# Side-chain choices in a nanobody against a DUF952 protein

The target was a bacterial DUF952 domain-containing protein, possibly a single domain of it.

Target sequence: MLIFKIFLPDQWKVFTKDGRTRGAPVDISDGYIHFSKASQLMETMSKHFSDYEDLVLAACKTEKFSTDLKWEPSRRGQDFPHLYRELLIADIEWHTNIKKKNGHYSLPEGINEII

Starting nanobody (VHH): QVQLVESGGGLVQPGGSLRLSCAASGFSFSGDDINGMGWFRQAPGQGLEAVAAIETYGGGTYYADSVKGRFTISRDNSKNTLYLQMNSLRAEDTAVYYCAAGGVFQFRRPQVYNYWGQGTLVTVSS

The two are predicted to dock like this:
Amino acid sequence: MLIFKIFLPDQWKVFTKDGRTRGAPVDISDGYIHFSKASQLMETMSKHFSDYEDLVLAACKTEKFSTDLKWEPSRRGQDFPHLYRELLIADIEWHTNIKKKNGHYSLPEGINEII
Amino acid sequence: QVQLVESGGGLVQPGGSLRLSCAASGFSFSGDDINGMGWFRQAPGQGLEAVAAIETYGGGTYYADSVKGRFTISRDNSKNTLYLQMNSLRAEDTAVYYCAAGGVFQFRRPQVYNYWGQGTLVTVSS
Repeated sequence: MLIFKIFLPDQWKVFTKDGRTRGAPVDISDGYIHFSKASQLMETMSKHFSDYEDLVLAACKTEKFSTDLKWEPSRRGQDFPHLYRELLIADIEWHTNIKKKNGHYSLPEGINEII
Repeated sequence: QVQLVESGGGLVQPGGSLRLSCAASGFSFSGDDINGMGWFRQAPGQGLEAVAAIETYGGGTYYADSVKGRFTISRDNSKNTLYLQMNSLRAEDTAVYYCAAGGVFQFRRPQVYNYWGQGTLVTVSS
């Protein structure tokens, strides 16, 4: 199953340079890296990323995380995937850029099917 | 009618050079919906091997260890064409070379690319 991390462009640059990350400032503060499943992405982008024009969407397989991945309730009591370790560049199955068009983000078609 | 068409393959002696081209039609390599492009190769009886790629976002280039320092990937947006300059060719470089592109990027995973060429044969032999 795929889960997704949204990066700001500068965070993505640092991640690819270092080969690892503890996440965004909120992830470091919370002690785990926040991920989303595909159905959670549009709301996450609208609530937390509306002031940006470019994002990086990175896909990871849950199987690579094993016991370090926990599904924990957050927004509206929904379970969100939380990673309790550093994210490594080798964990990334693929990534893509997401740009606002006409004031809205849109997701690539079939993102759950690109494995 | 999206199409990728490779050219520039052929027979070359060890130590020689070739330049492969991949012309796109029906889409643009510089389009907002393209985030990765590159070259894969397949030797007889082998699986696909990633050779070189360009990540559109961030502009990064990637190479297999076996070709680093010998091969150079590039593109010309005005010609909608991807290139692979292959120098210091070796017998183990003999393969069919495929051009690929897609809306997502992963250097080593051919299954993430949704556009593929038909391939061009490179034979390195004395």

The site centred on the target strand from Glu93 to Asn97, with neighbouring strands, loops and helices. Numbering is sequential along each chain, not by antibody convention.

Binding outcomes were computed from predicted structures, and nothing was measured. Each trial edited the best design so far, called the incumbent.

## Trial 1

Tyrosine was put in place of Phe105 in the binder's CDR3. The starting design had no reliable placement on the target, so its contacts were unknown. The predicted binding outlook was negative. The edit added a hydroxyl to the ring, but the variant's placement was also too uncertain to explain the result.

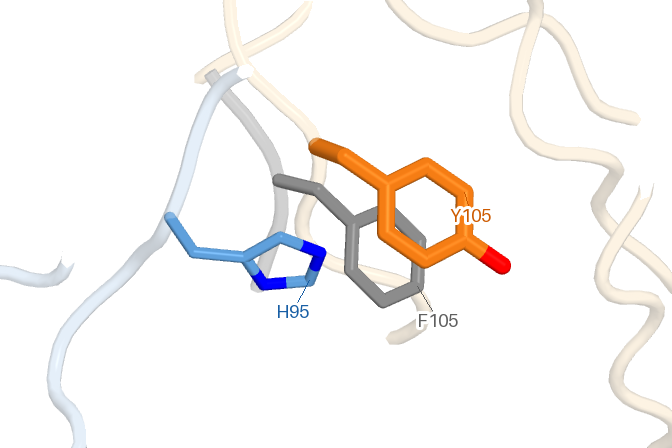
Tyrosine (orange) in place of binder Phe105 (gray), with target His95 (blue). The close-ups each come from a single predicted structure, whose polar contacts are dashed; the description keeps to bonds found in a majority of the models.

## Trial 2

Lysine went in place of Gln106 in CDR3, whose partners were unknown. The variant was predicted to associate less readily than the incumbent. A neutral amide had become a positive charge, with no dependable model of its surroundings.

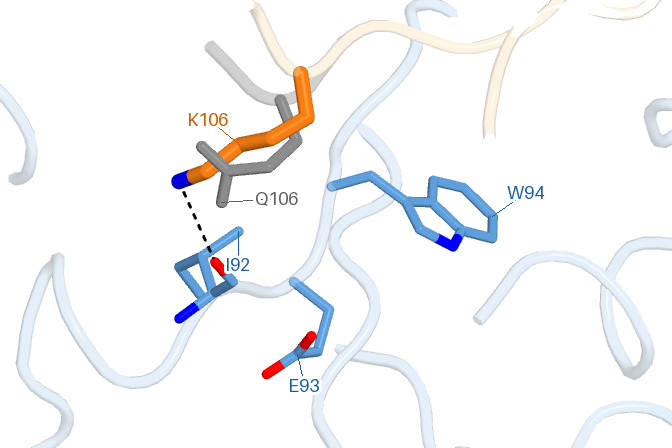
Lysine in place of binder Gln106, with target Ile92, Glu93 and Trp94.

## Trial 3

Leucine went in place of Asn35 in CDR1, again without known contacts. The edit compromised predicted affinity. Leucine cannot form side-chain hydrogen bonds, but the uncertain pose could not show whether that mattered.

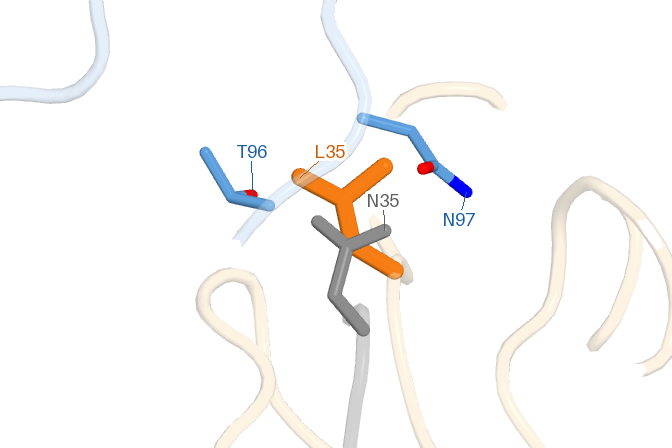
Leucine in place of binder Asn35, with target Thr96 and Asn97.

## Trial 4

Tryptophan was tried in place of Glu55 in CDR2, whose contacts were unresolved. The computed outlook for binding was unfavorable. Charge was removed and bulk added, and no trustworthy pose pointed to either as the cause.

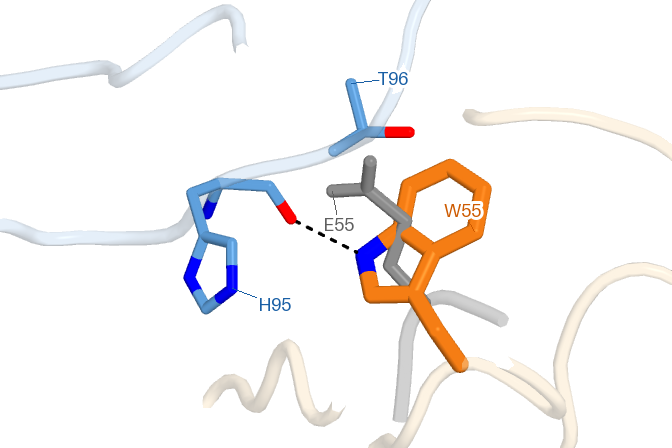
Tryptophan in place of binder Glu55, with target His95 and Thr96 and the old binder laid onto the new pose.

## Trial 5

Leucine went in place of Phe105 in CDR3, still without an assigned partner. Modelled association was poorer than the incumbent's. Both tyrosine and leucine had fallen short, suggesting a preference for the plain aromatic ring, though no reliable contacts supported this.

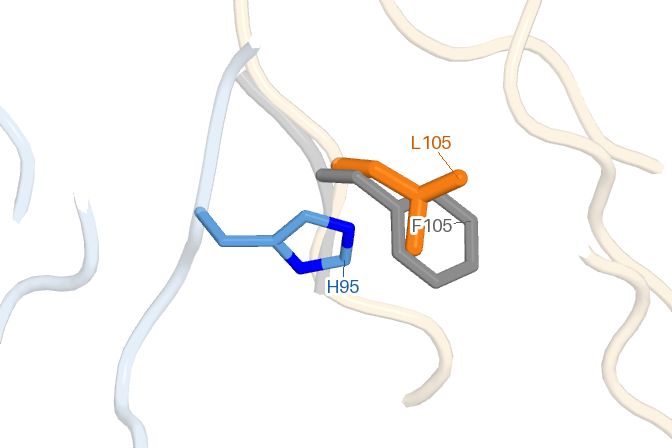
Leucine in place of binder Phe105, with target His95.

## Trial 6

Isoleucine went in place of Val104 in CDR3, whose target neighbours were uncertain. Introduced into the binder, it lowered expected affinity. The side chain grew by only one carbon, and the model left the cost unexplained.

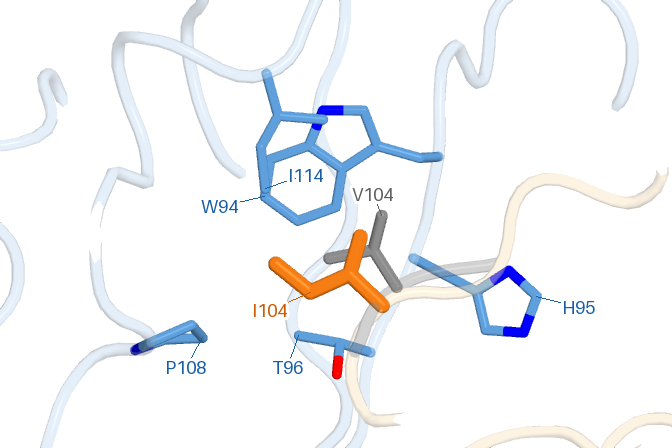
Isoleucine in place of binder Val104, with target Trp94, Thr96, Pro108 and Ile114.

## Trial 7

Glutamate went in place of Gln111 in CDR3, also lacking defined contacts. The modelled binding outlook was negative. Shape was nearly preserved, so the added charge may have been responsible, but the pose remained unsettled.

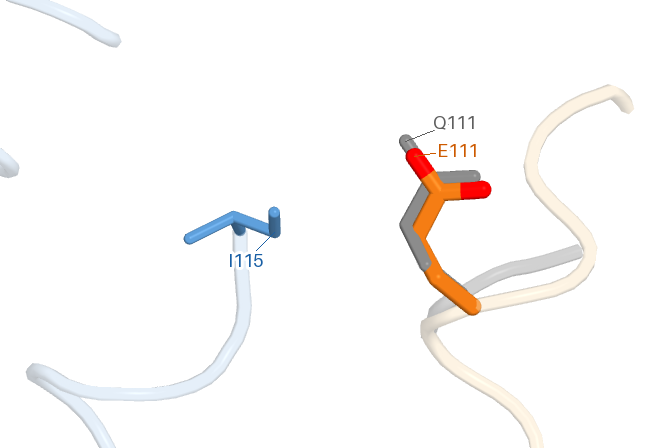
Glutamate in place of binder Gln111, with target Ile115.

## Trial 8

Alanine was put in place of Arg109 in CDR3, whose interactions could not be assigned. The variant was expected to bind less readily, so the starting design remained the incumbent. No dependable pose showed why removing the long, positive side chain hurt.

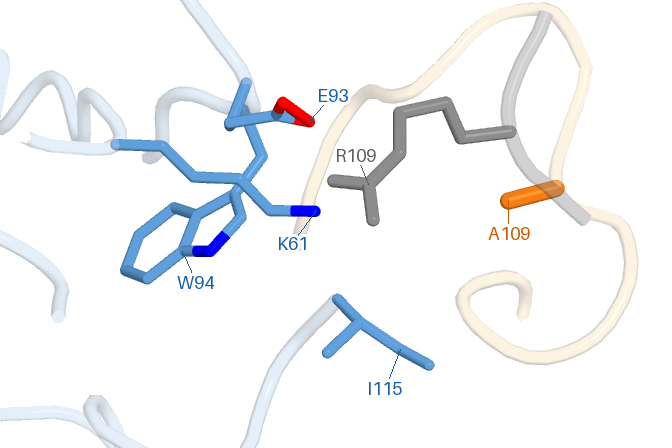
Alanine in place of binder Arg109, with target Lys61, Glu93, Trp94 and Ile115.

## Trial 9

Tyrosine went in place of Val112 in CDR3, which had no established contacts. Predicted affinity improved, and the variant became the incumbent.

The binder now had a credible placement, with Tyr112 hydrogen bonding to target Glu93 and resting against Glu93 and Trp94. Tyrosine probably suited this spot because it offered reach, a broad ring and a hydroxyl, all absent from valine.

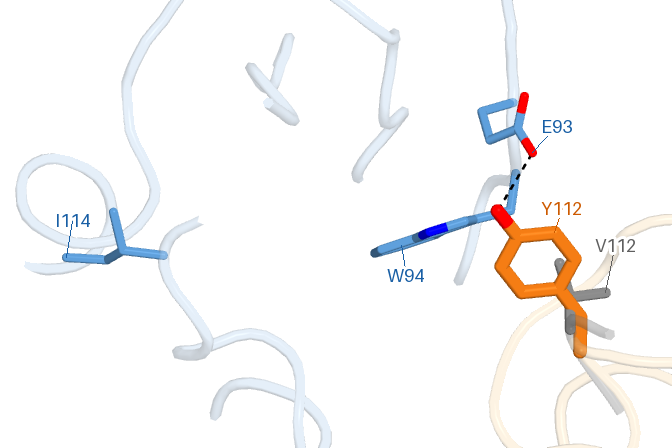
Tyrosine in place of binder Val112, with target Glu93, Trp94 and Ile114.

## Trial 10

Leucine was tried in place of Asn35 again, now alongside Tyr112. The asparagine lay against target Thr96 and hydrogen bonded to it and to the Asn97 backbone. The predicted outlook was strongly negative, and the edit was dropped. The binder lost its defined placement, plausibly because leucine, though similar in size, could not replace the amide's hydrogen bonds.

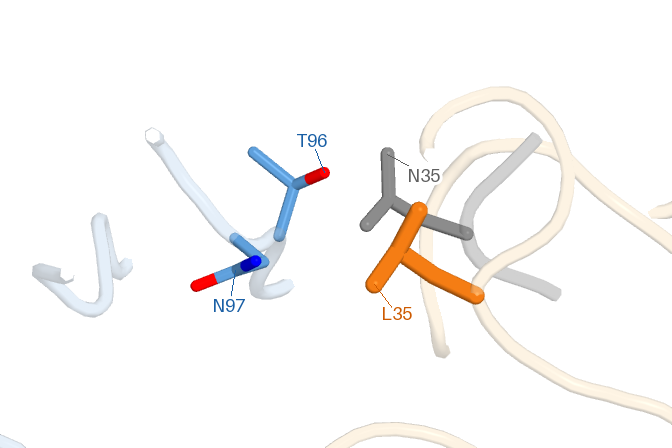
Leucine in place of binder Asn35, with target Thr96 and Asn97.

## Trial 11

Asparagine went in place of the binder's Tyr112, which touched target Trp94 and hydrogen bonded to Glu93. The variant was predicted to associate far less readily, so tyrosine stayed. The pose became uncertain again. A short polar side chain apparently could not supply the ring's reach and surface.

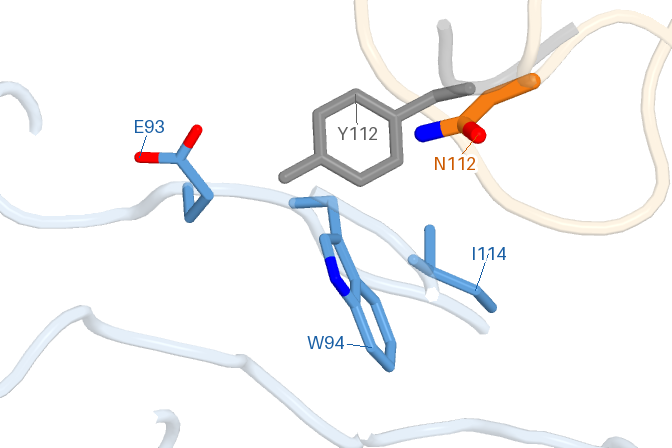
Asparagine in place of binder Tyr112, with target Glu93, Trp94 and Ile114.

## Trial 12

Threonine went in place of the binder's Val104, which sat against target Trp94 and Thr96. Computed affinity was severely compromised, and valine was kept. No reliable pose remained. Threonine has valine's shape with a hydroxyl for one methyl, so burying a polar group was a likely cost.

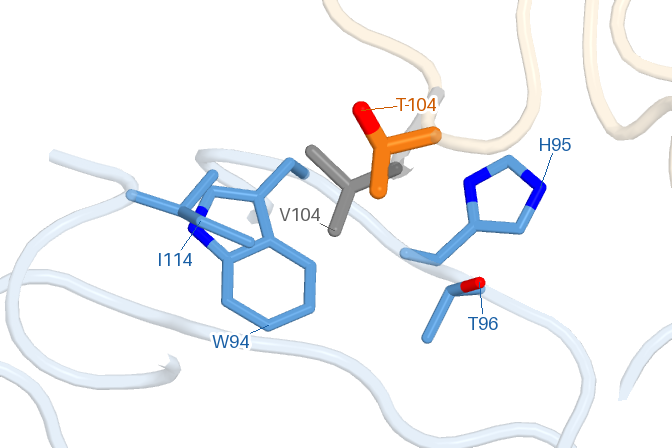
Threonine in place of binder Val104, with target Trp94, His95, Thr96 and Ile114.

## Trial 13

Asparagine went in place of Tyr57 in CDR2, which contacted target Asp54 and Asn97. The predicted binding outlook was roughly neutral, and the incumbent stayed.

Asn57 touched only Asn97. Elsewhere, binder Gln111 gained a hydrogen bond to the target's Ile115 backbone, while binder Glu55 lost its bond to His95. These shifts may have offset one another, or the ring may have contributed little.

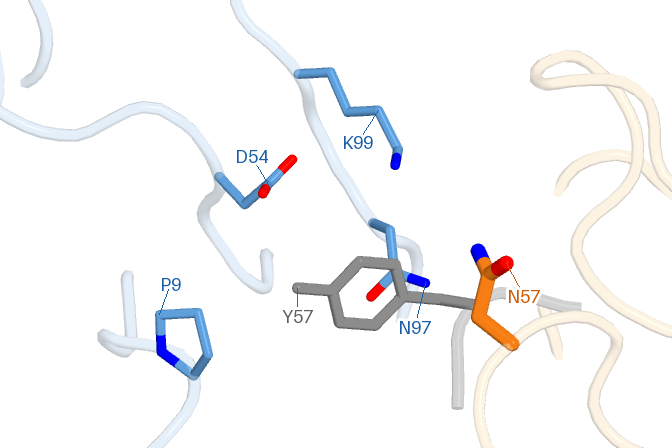
Asparagine in place of binder Tyr57, with target Pro9, Asp54, Asn97 and Lys99.

## Trial 14

Aspartate went in place of the binder's Glu55, which leaned on target His95 and hydrogen bonded to it. The variant was predicted to associate more readily and became the incumbent, carrying Asp55 and Tyr112.

Asp55 kept the hydrogen bond without the packing. Binder Tyr57 also gained contact with target Trp12, and binder Tyr115 gained a hydrogen bond to target Glu109. The shorter acid may have held His95 with less flexibility to lose, or let CDR2 settle more favorably.

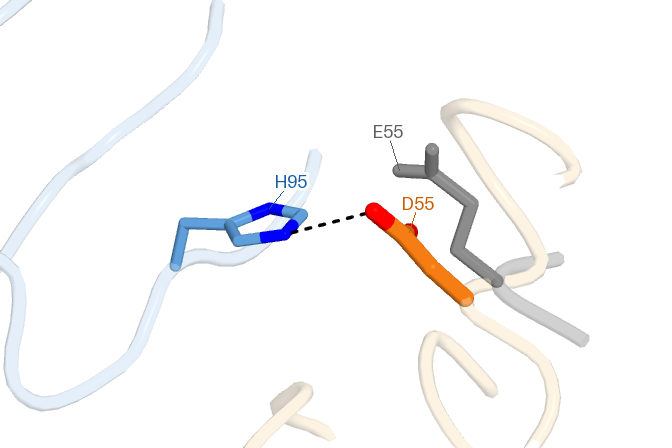
Aspartate in place of binder Glu55, with target His95.

## Trial 15

Threonine went in place of the binder's Gln106, which hydrogen bonded to the target's Glu93 backbone. Modelled affinity was approximately conserved, and the edit was not carried forward.

Thr106 kept that bond and touched Trp94. Binder Arg109 gained packing against Glu93 and a hydrogen bond to its backbone, and no longer lay near the like-charged target Lys61. However, binder Asn35 lost its packing against Asn97, and binder Tyr115 its bond to Glu109. Gains and losses seemingly balanced.

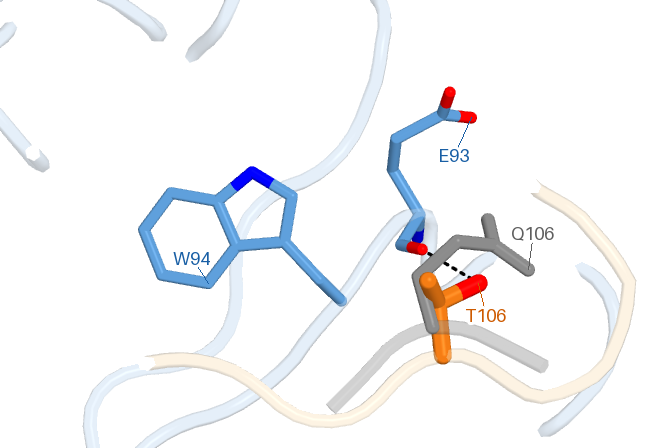
Threonine in place of binder Gln106, with target Glu93 and Trp94.

## Trial 16

Valine went in place of Gly103 in CDR3, whose backbone hydrogen bonded to target Thr96. The computed binding outlook was positive, and Val103 joined the incumbent.

The backbone bond persisted, and the new side chain nestled against target Pro108 and Ile111. Covering this nonpolar patch probably outweighed the loss of binder Tyr115's hydrogen bond to Glu109. Valine may also have stiffened the loop.

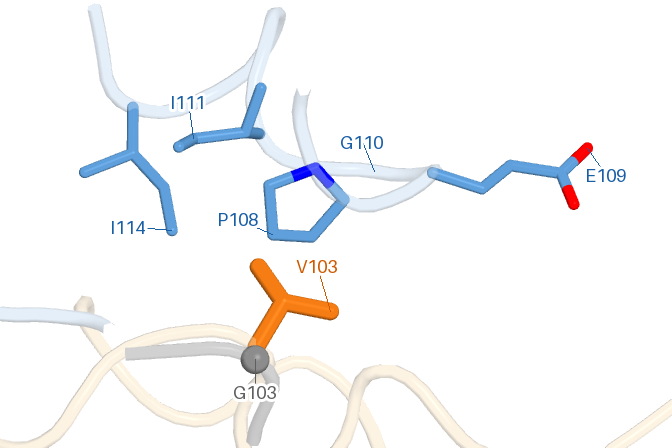
Valine in place of binder Gly103, with target Pro108, Glu109, Ile111 and Ile114.

## Trial 17

Tyrosine went in place of the binder's Asn35, the hydrogen-bonding partner of target Thr96 and the Asn97 backbone. The variant was expected to associate less readily and was set aside.

Tyr35 lay against Asn97 without those bonds, and binder Val103 lost contact with Pro108. As with leucine, a more hydrophobic side chain seemed a poor substitute for the small amide.

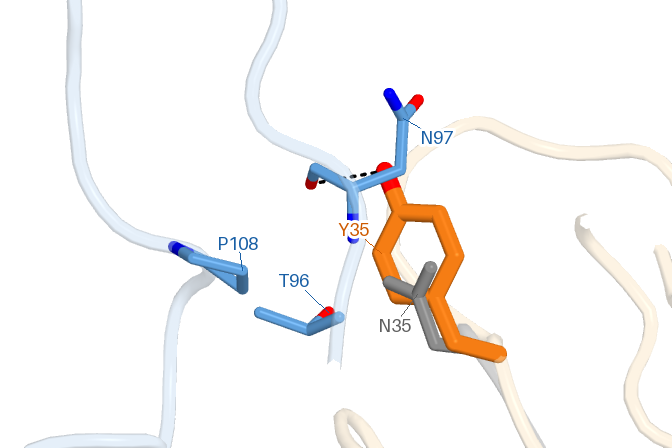
Tyrosine in place of binder Asn35, with target Thr96, Asn97 and Pro108.

## The resulting design

The overall best carried aspartate in place of Glu55, valine in place of Gly103 and tyrosine in place of Val112. Its predicted binding was far better than the starting design's, and its interface was modelled with confidence.

Final sequence: QVQLVESGGGLVQPGGSLRLSCAASGFSFSGDDINGMGWFRQAPGQGLEAVAAIDTYGGGTYYADSVKGRFTISRDNSKNTLYLQMNSLRAEDTAVYYCAAGVVFQFRRPQYYNYWGQGTLVTVSS

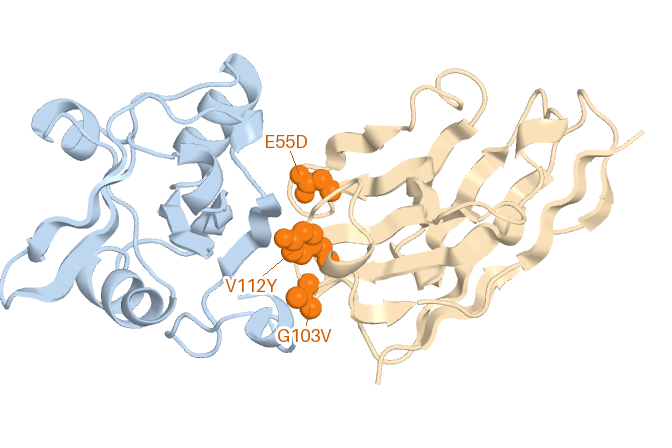
The whole final complex, with the target pale blue, the binder pale orange and side chains that differ from the start as orange spheres.

## What the target wanted from a binder

The predictions favored a CDR3 laid against the target's Glu93–Asn97 strand. Binder position 112 did best with tyrosine, which bonded to Glu93 and covered Trp94 and Ile114. Valines suited binder positions 103 and 104, together meeting target Trp94, Thr96, Pro108, Ile111 and Ile114. Binder Phe105 rested on His95 and paired with its backbone.

Around this core, the predictions favored short polar side chains on the binder: asparagine at 35 for Thr96 and Asn97, and aspartate at 55 for His95. Binder Arg109 formed a salt bridge with Glu93 despite nearby Lys61, and binder Asp33, never varied, formed another with Lys101. Position 57 accepted tyrosine or asparagine, and 106 glutamine or threonine.

The edits most clearly disfavored by the predictions were leucine at 35, threonine at 104 and asparagine at 112, followed by tyrosine at 35. Tryptophan at 55, isoleucine at 104, tyrosine or leucine at 105, lysine at 106, alanine at 109 and glutamate at 111 also looked worth avoiding, although they were tried only while the binder's placement was uncertain.